Nanobody substitutions against a Thalassomonas phosphate-binding protein

An aspartate set between two glycines stands out in an exposed loop of this target, the substrate-binding protein of a Thalassomonas phosphate ABC transporter, or possibly one domain of it. The binder is a 122-residue nanobody, numbered sequentially along its chain. All structures and binding outcomes here come from computation, and none has been measured.

Target: MLTNSWSVMAEVAIIAHPSNENSPNKAQLIKIFLKKNKAFGDGSPAKPIYQKSGQDISKEFNAKVLHKSASQLKSYWTKLMFTGNGSAPKEVKGAGEVIELIANNPSFIGYIDASKVTGEVKVIAKF

Starting nanobody: QVQLQESGGGLVQAGGSLRLSCAASGNISGIKFMGWYRQAPGKEREFVASITSRGRTAYADSVKGRFTISRDNAKNTVYLQMNSLKPEDTAVYYCAVGLFDRSTLDNEIRYWGQGTQVTVSS

Modelled complex:
């Protein structure tokens, strides 16, 4: 079987707490996930959650949203830490952990495979 | 540059009230939101409340129903009315200002006040 240059594209859902009324556009989401913006548009804190690298959903998020390879993203966090401008974001193993954290803390924002969204969280964007 | 002047902190008994104020001066035309964060000894700075230039408010769960944020647009001043104070509200309270930069779409908190101590005794 030939390799498919259009590999199956998991739809990436950006999720937040149900009470979150902010509507960040893609550029604002990128800045939040790269820790360049630490607040939503209303001034409440925005704390990004990542899934561990190497998973299909992490690769889709990096490509579709951040437009960075895994190595580029690792270099970005290393530079942020060495220049004293922050630390790497929280990483979790899978969608269940992302949902649990977000449902219990309005400051968290994360991504999951859109097929795994539950009623415990609010979808604010899909890619 | 934006300068922030906080006032209104102090010592109060549990169940009491305080009102904090924060006046913004300088280059204030781009302010998108103003608000309050607090930091207790040995803890990370945490969000308390914010208000946007259009009046939309947000509150930390721990203060909802007890604290009220408001803004006087003519004076570029934000107020935090703190009722039913508890010892766990003891912290240094920092005024925070976020700006909107059209060229970068940046709404990051850019300015912090020096902080005002709030101490709630039991």
């Amino acid at each position: 079987m030939l390799t498919n240059s259009w590999s199956v594209m998991a739809e990436v859902a950006i999720i937040a707490h149900p009470s979150n009324e902010n509507s960040p556009n893609k550029a604002q989401l990128i800045k939040i996930f790269l820790k360049k913006n630490k607040a939503f548009g209303d001034g409440s804190p925005a704390k990004p959650i990542y899934q561990k690298s190497g998973q299909d959903i992490s690769k889709e998020f990096n490509a579709k949203v951040l437009h960075k390879s895994a190595s580029q993203l690792k270099s970005y966090w290393t530079k942020l830490m060495f220049t004293g401008n922050g630390s790497a974001p929280k990483e979790v193993k899978g969608a269940g952990e992302v949902i649990e954290l977000i449902a219990n803390n309005p400051s968290f924002i994360g991504y999951i495979d859109a097929s795994k969204v539950t009623g415990e969280v609010k979808v604010i964007a899909k890619f | 540059q934006v300068q922030l002047q906080e006032s209104g902190g102090g010592l109060v008994q549990a169940g009491g009230s305080l009102r904090l104020s924060c006046a913004a001066s300088g280059n204030i035309s781009g302010i998108k939101f103003m608000g309050w964060y607090r930091q207790a000894p040995g803890k990370e700075r945490e969000f308390v409340a914010s208000i946007t230039s259009r009046g939309r408010t947000a509150y930390a769960d721990s203060v909802k129903g007890r604290f009220t944020i408001s803004r006087d647009n003519a004076k570029n001043t934000v107020y935090l009315q703190m009722n039913s104070l508890k010892p766990e509200d003891t912290a240094v309270y920092y005024c925070a200002v976020g700006l909107f930069d059209r060229s970068t779409l940046d709404n990051e908190i850019r300015y912090w006040g020096q902080g005002t101590q709030v101490t709630v005794s039991s």

Each mutant is built on, and compared with, the parent, meaning the best design so far. The first parent is the starting nanobody, which the modelling cannot place reliably on the target.

1. A58R, in CDR2, leaves predicted binding about the same. Arginine adds reach and a positive charge, but the mutant is no easier to place than the parent, so no contact can be assigned to either side chain. Ala58 stays.

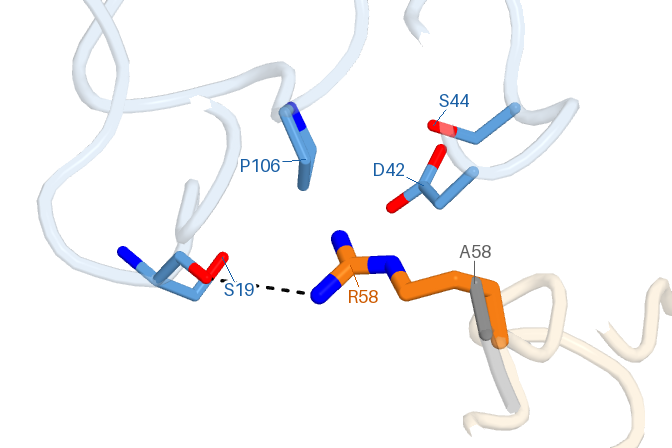
A58R near target Ser19, Asp42, Ser44 and Pro106, with the old side chain gray, the new one orange and the target's residues blue. In every panel, a dashed line is a polar contact in that particular model; the text counts only contacts that most of the models share.

2. F33W, in CDR1, is predicted to improve binding greatly. The nanobody now takes a defined position, with Trp33 lying against the target's Asp42 and Gly43. Glycine leaves the backbone exposed, and the broad indole ring probably covers that surface better than phenylalanine can. This mutant becomes the parent.

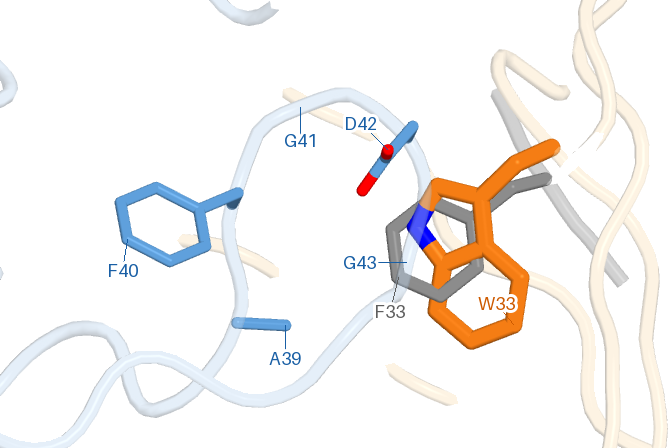
F33W beside the target loop from Ala39 to Gly43.

3. N107D, in CDR3, is predicted to impair binding severely. The parent's Asn107 rests against the target's Lys31 and hydrogen bonds to it. Aspartate would seem a natural partner for lysine, yet the mutant has no dependable binding mode, a result the contacts do not explain. The parent keeps Asn107.

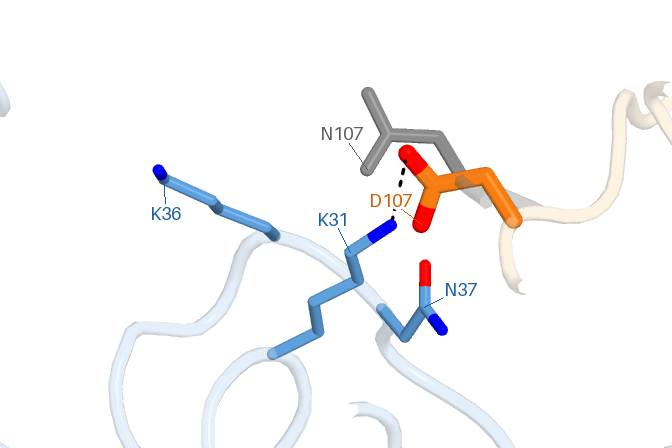
N107D with target Lys31, Lys36 and Asn37.

4. With W33P, predicted binding falls sharply. The indole that lay on target Asp42 and Gly43 is gone, and the nanobody can no longer be placed with confidence. Proline offers far less surface and also constrains the backbone, and either could contribute. Trp33 is retained.

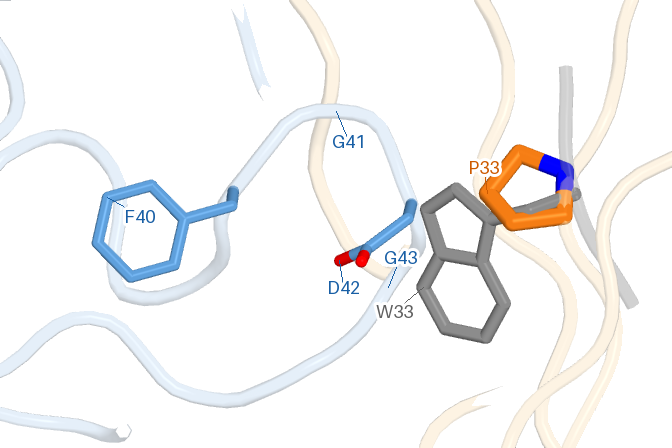
W33P next to target Phe40, Gly41, Asp42 and Gly43.

5. T52S/F100Y/D106R is predicted to impair binding heavily. In the parent, Thr52 of CDR2 touches the target's Asp42. In CDR3, Phe100 lies on target Phe40 and Gly41, while Asp106 grazes Ala27, Lys31 and Asn37. The mutant has no settled position. An arginine near the target's Lys31 could be repelled, but the lost methyl at 52 and the added hydroxyl at 100 cannot be ruled out. None is kept.

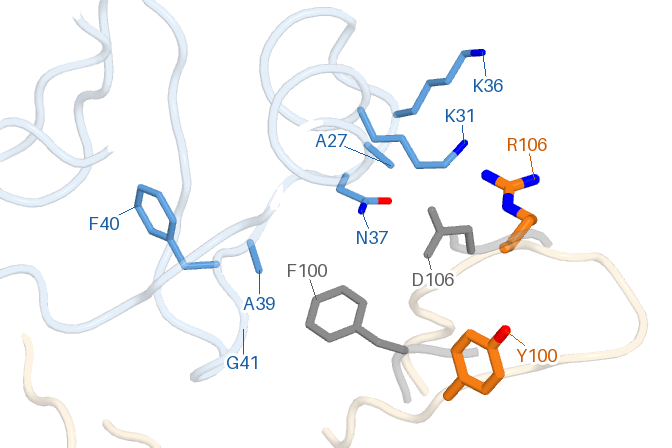
F100Y and D106R, overlaid on the parent's pose, with target Ala27, Lys31, Asn37, Phe40 and Gly41.

6. N107D/I109F/R110Q, all in CDR3, is predicted to improve binding. Asp107 forms a salt bridge with the target's Lys31, where asparagine made a hydrogen bond. Phe109 brushes the same lysine, whereas isoleucine had no consistent contact. Arg110 only skimmed target Lys38, but Gln110 sits against Asn37 and Ala39 and hydrogen bonds to the backbone of Lys38 and Ala39.

The nanobody also shifts: its Trp33 spreads onto target Ala39 and Gly41, its Tyr37 meets Pro45, and its Phe47 leaves Gly43. Since N107D alone fared badly, its effect appears to depend on the accompanying substitutions. Removing a positive charge beside a lysine-rich stretch may help, but the credit cannot be divided. All three pass into the new parent.

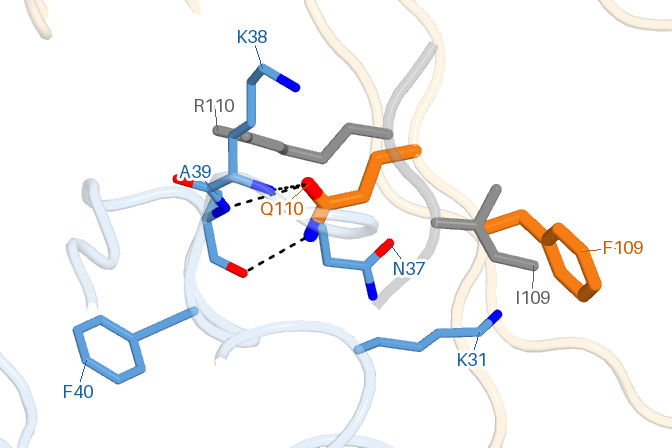
R110Q and I109F, with the old binder overlaid on the new pose, near target Lys31 and Asn37 to Phe40.

7. D107Y brings a large predicted loss of binding. Tyrosine lies along the target helix at Ala27, Gln28 and Lys31 but gives up the salt bridge. New contacts form with target Asn22 and Asn37, while the binder's Trp33 loses Gly41, Tyr37 loses Pro45, and Asp106 loses its backbone hydrogen bond to Gln28. The ring seems a poor trade for the charge pair and may displace its neighbours. Asp107 stays.

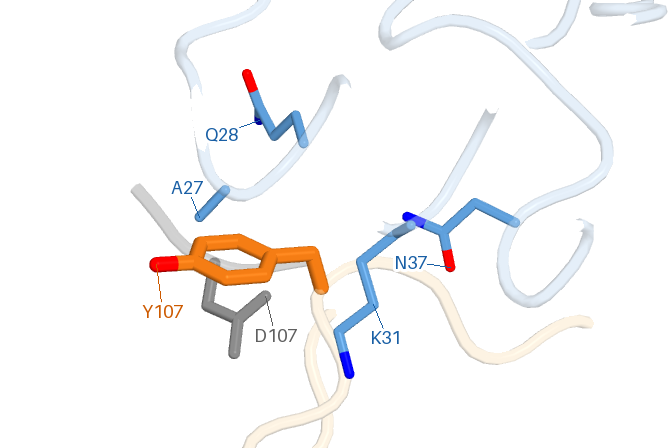
D107Y against target Ala27, Gln28, Lys31 and Asn37.

8. T52Q makes little difference to predicted binding. Glutamine leans on the target's Asp42 just as threonine does, so this position apparently has room for a longer neutral side chain but gains nothing from it. The parent retains Thr52.

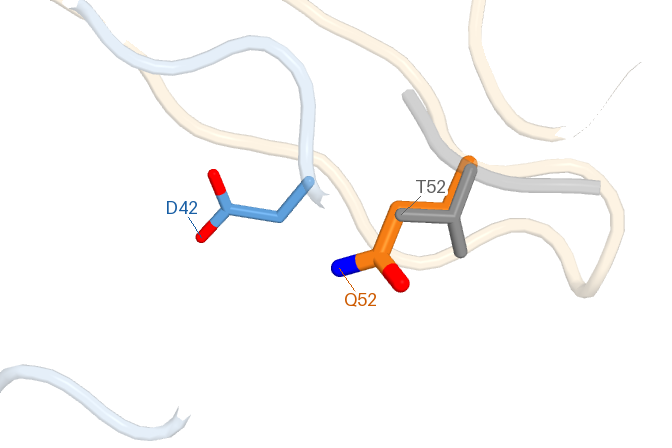
T52Q beside target Asp42.

9. A58R, now on the parent carrying Trp33 and the altered CDR3, is predicted to improve binding. Alanine makes no lasting contact, whereas arginine reaches the target's Asp42 and forms a salt bridge. The binder's Trp112 loses its contact with target Lys38. The same substitution was neutral in the first mutant, which suggests that the charge pair pays only once the rest of the interface holds the partners in place. Arg58 is carried forward.

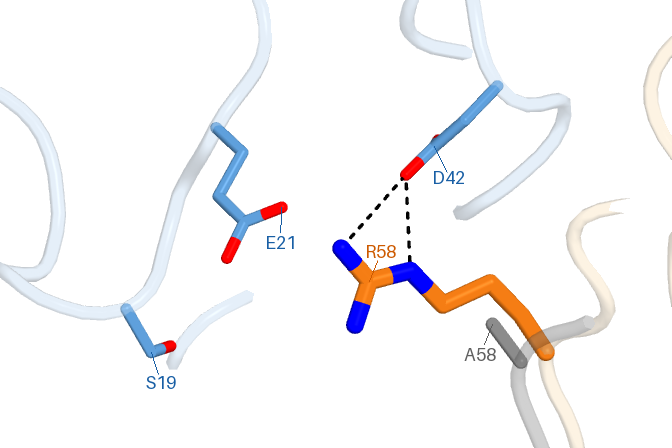
A58R with target Ser19, Glu21 and Asp42.

10. E108D, in CDR3, is predicted to impair binding. The backbone of Glu108 hydrogen bonds to the target's Lys31 and Asn37. Aspartate keeps the backbone bond to Lys31 but reaches Asn37 through its side chain instead. With the charge unchanged, the likely cost is a less favorable local geometry. Glu108 remains.

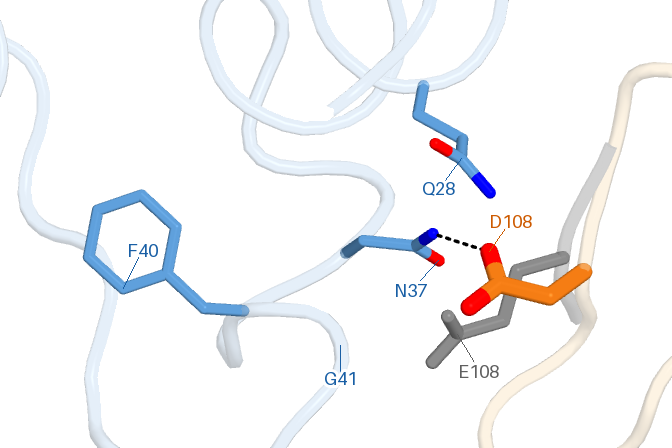
E108D among target Gln28, Asn37, Phe40 and Gly41.

11. For W33S/S50R/D106Y, the prediction is much weaker binding. In the parent, Trp33 covers target Ala39 and Gly41 to Gly43, Ser50 of CDR2 hydrogen bonds to the Asp42 backbone and touches Gly43, and the backbone of Asp106 bonds to Gln28. The mutant yields no reliable complex. Losing the indole or crowding position 50 could each be enough, and the tyrosine's part is unknown. The parent is unchanged.

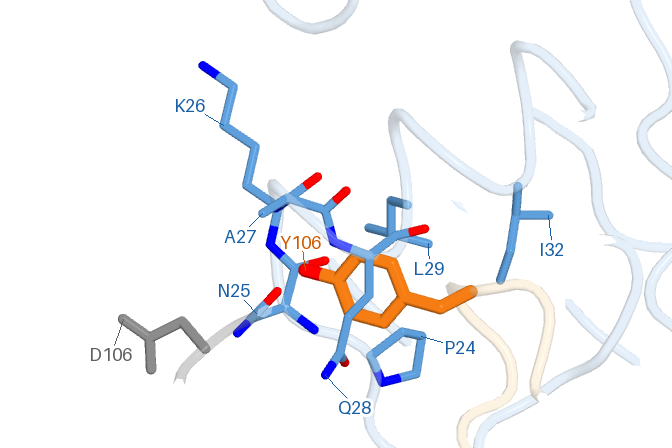
D106Y, overlaid on the parent's pose, near target Pro24 to Leu29 and Ile32.

12. R56T, in CDR2, has essentially no effect on predicted binding. Arg56 lies against the target's Glu21 and forms a salt bridge with it, while threonine makes no persistent contact. That pair seems to contribute little, perhaps because water competes well for both charges. Arg56 stays in the parent.

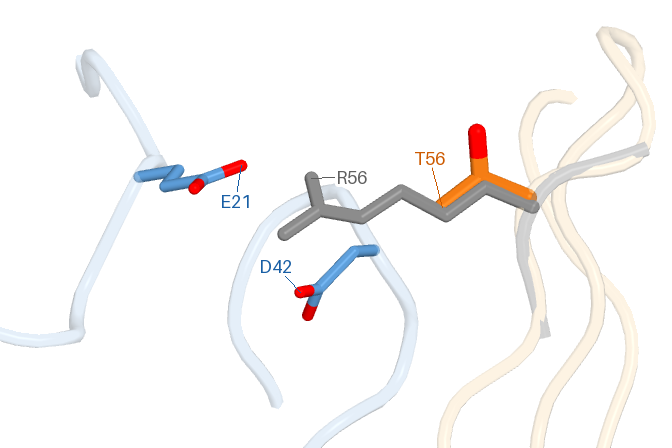
R56T with target Glu21 and Asp42.

13. S50Y is predicted to impair binding drastically. Serine fits close against target Gly43, with its hydroxyl bonded to the backbone of Asp42. Tyrosine carries its hydroxyl much farther out on a bulky ring, which probably cannot fit or make the same bond, and the modelled complex becomes uncertain. Ser50 is kept.

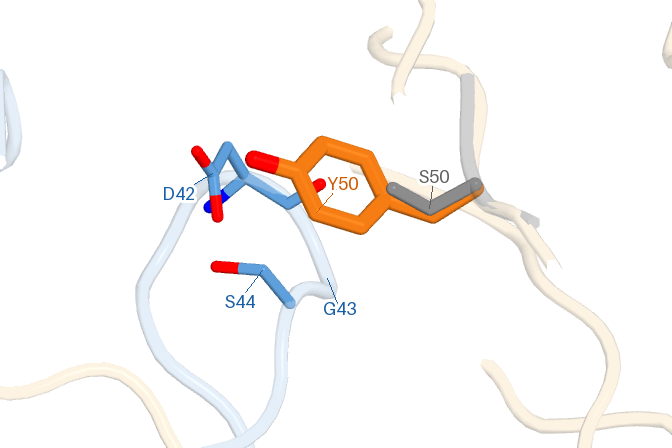
S50Y, overlaid on the parent's pose, at target Asp42, Gly43 and Ser44.

14. Predicted binding drops steeply with D106P. The backbone hydrogen bond to the target's Gln28 disappears, and proline only glances off Lys36. The nanobody moves, its Glu108 losing the backbone bonds to target Lys31 and Asn37 and its Gln110 no longer resting on Ala39. Proline lacks an amide hydrogen and restricts the chain, so it plausibly distorts this whole stretch of CDR3. Asp106 remains.

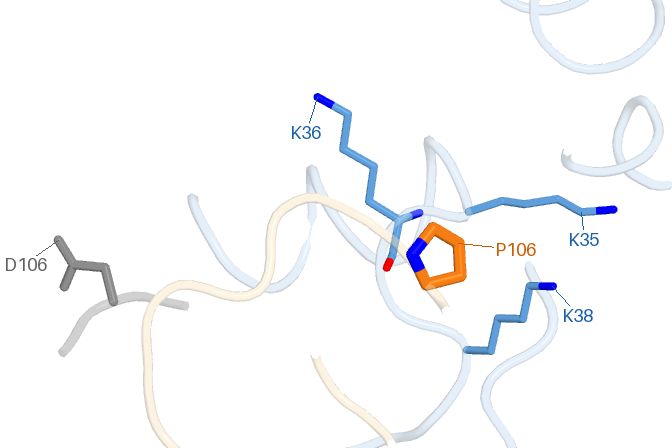
D106P, with the old binder overlaid on the new pose, near target Lys35, Lys36 and Lys38.

15. E108Y is predicted to impair binding by a wide margin. Tyrosine presses on target Gln28 and Gly41 and keeps the backbone bond to Asn37, and the binder's Trp112 regains Lys38, but the backbone bond to Lys31 is lost. As with aspartate, changing this side chain disturbs the backbone hydrogen bonding, which may matter more than added surface. The missing negative charge could add to the cost. Glu108 stays.

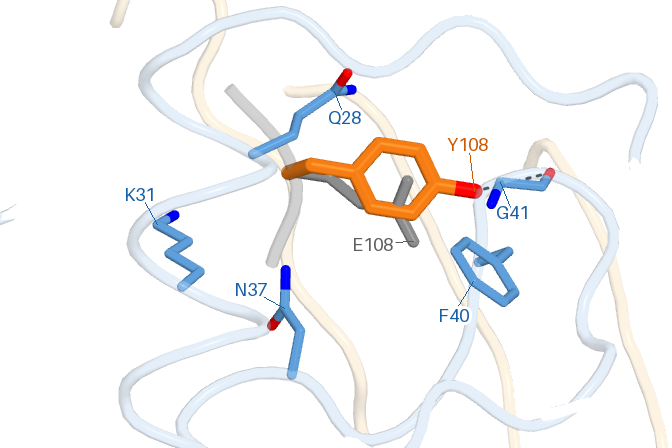
E108Y with target Gln28, Lys31, Asn37, Phe40 and Gly41.

16. S50G causes a large fall in predicted binding. Glycine has no side chain to bond to the backbone of target Asp42 or to fill the space by Gly43, and the mutant finds no convincing position. Together with the tyrosine result, this suggests that position 50 needs a well-placed hydroxyl as well as small size. Ser50 is retained.

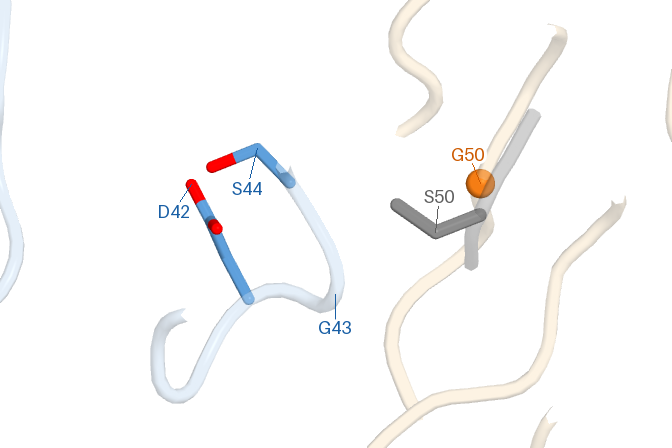
S50G at target Asp42, Gly43 and Ser44.

17. T52D/R56K/D107N is predicted to impair binding. Asp52 drops the contact that threonine made with the target's Asp42, as might be expected of like charges. Lys56 preserves the salt bridge to target Glu21, though less closely nestled than arginine. Asn107 loses the salt bridge to Lys31 and only grazes that residue and Ala27. The binder's Arg58 settles against Asp42 and its Trp112 against Lys38, without making up the difference. Since position 56 tolerated threonine, the other substitutions are the likelier causes. None is adopted.

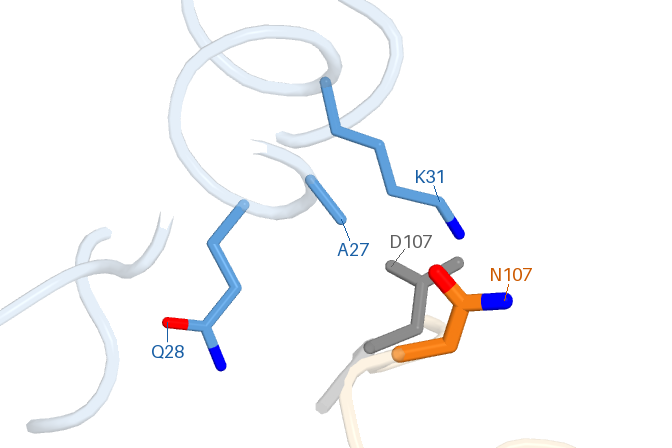
D107N beside target Ala27, Gln28 and Lys31.

18. W33A/T52L/F109Y is predicted to impair binding markedly. It removes the indole from the target's glycine-rich loop, puts a hydrophobic leucine where threonine touched Asp42, and adds a hydroxyl to a ring that only skims Lys31 and Asn37. No trustworthy placement results. The earlier results at position 33 make the lost tryptophan the main suspect, though this mutant does not isolate it. The parent stands.

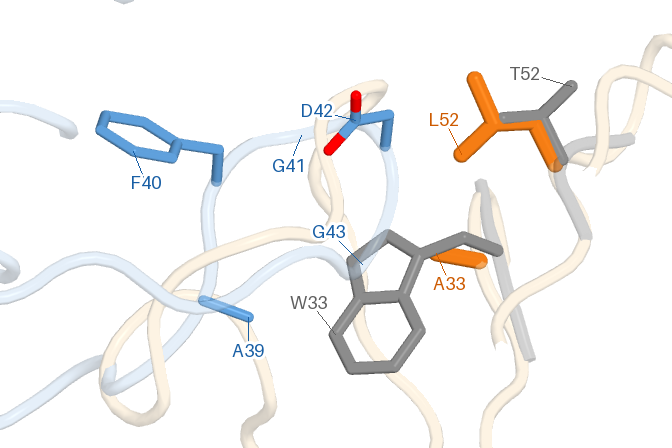
W33A and T52L, overlaid on the parent's pose, along target Ala39 to Gly43.

The best design is the ninth mutant, carrying F33W/A58R/N107D/I109F/R110Q. It is predicted to bind far better than the starting nanobody, with moderate confidence in the modelled interface.

Final nanobody: QVQLQESGGGLVQAGGSLRLSCAASGNISGIKWMGWYRQAPGKEREFVASITSRGRTRYADSVKGRFTISRDNAKNTVYLQMNSLKPEDTAVYYCAVGLFDRSTLDDEFQYWGQGTQVTVSS

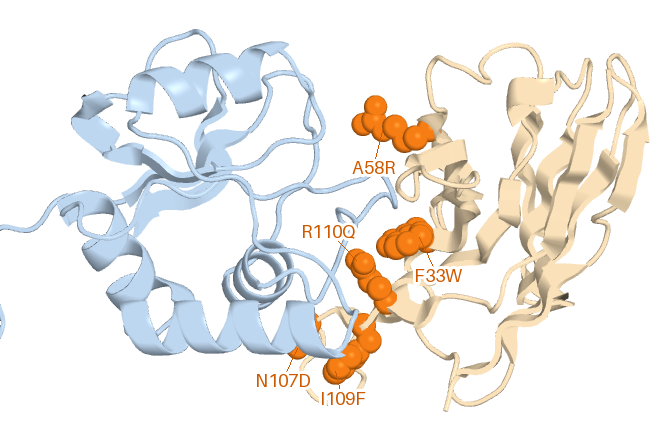
The whole final complex, with the target pale blue, the binder pale orange and the side chains that differ from the start as orange spheres.

The predictions favor a binder that closely covers the target's loop around Asp42. That takes a broad aromatic at position 33, where only tryptophan gives a defined complex, serine at 50 to bond to the loop's backbone, and arginine at 58 to pair with Asp42. Neutral threonine or glutamine suits 52. The framework completes this patch, with Tyr37 bonding to the backbone of target Gly43 and Phe47 resting on Ser44 and Pro45. The salt bridge from position 56 to target Glu21 appears dispensable.

In CDR3, the predictions favor aspartate at 107 facing the target's Lys31, but only in the company of Phe109 and Gln110, the latter bonding to the backbone of target Lys38 and Ala39. They also favor keeping Asp106 and Glu108, whose backbones bond to the target at Gln28, Lys31 and Asn37. They argue against shrinking 33, enlarging or removing the side chain at 50, placing proline at 106, shortening 108, and trading the acid at 107 or 108 for tyrosine.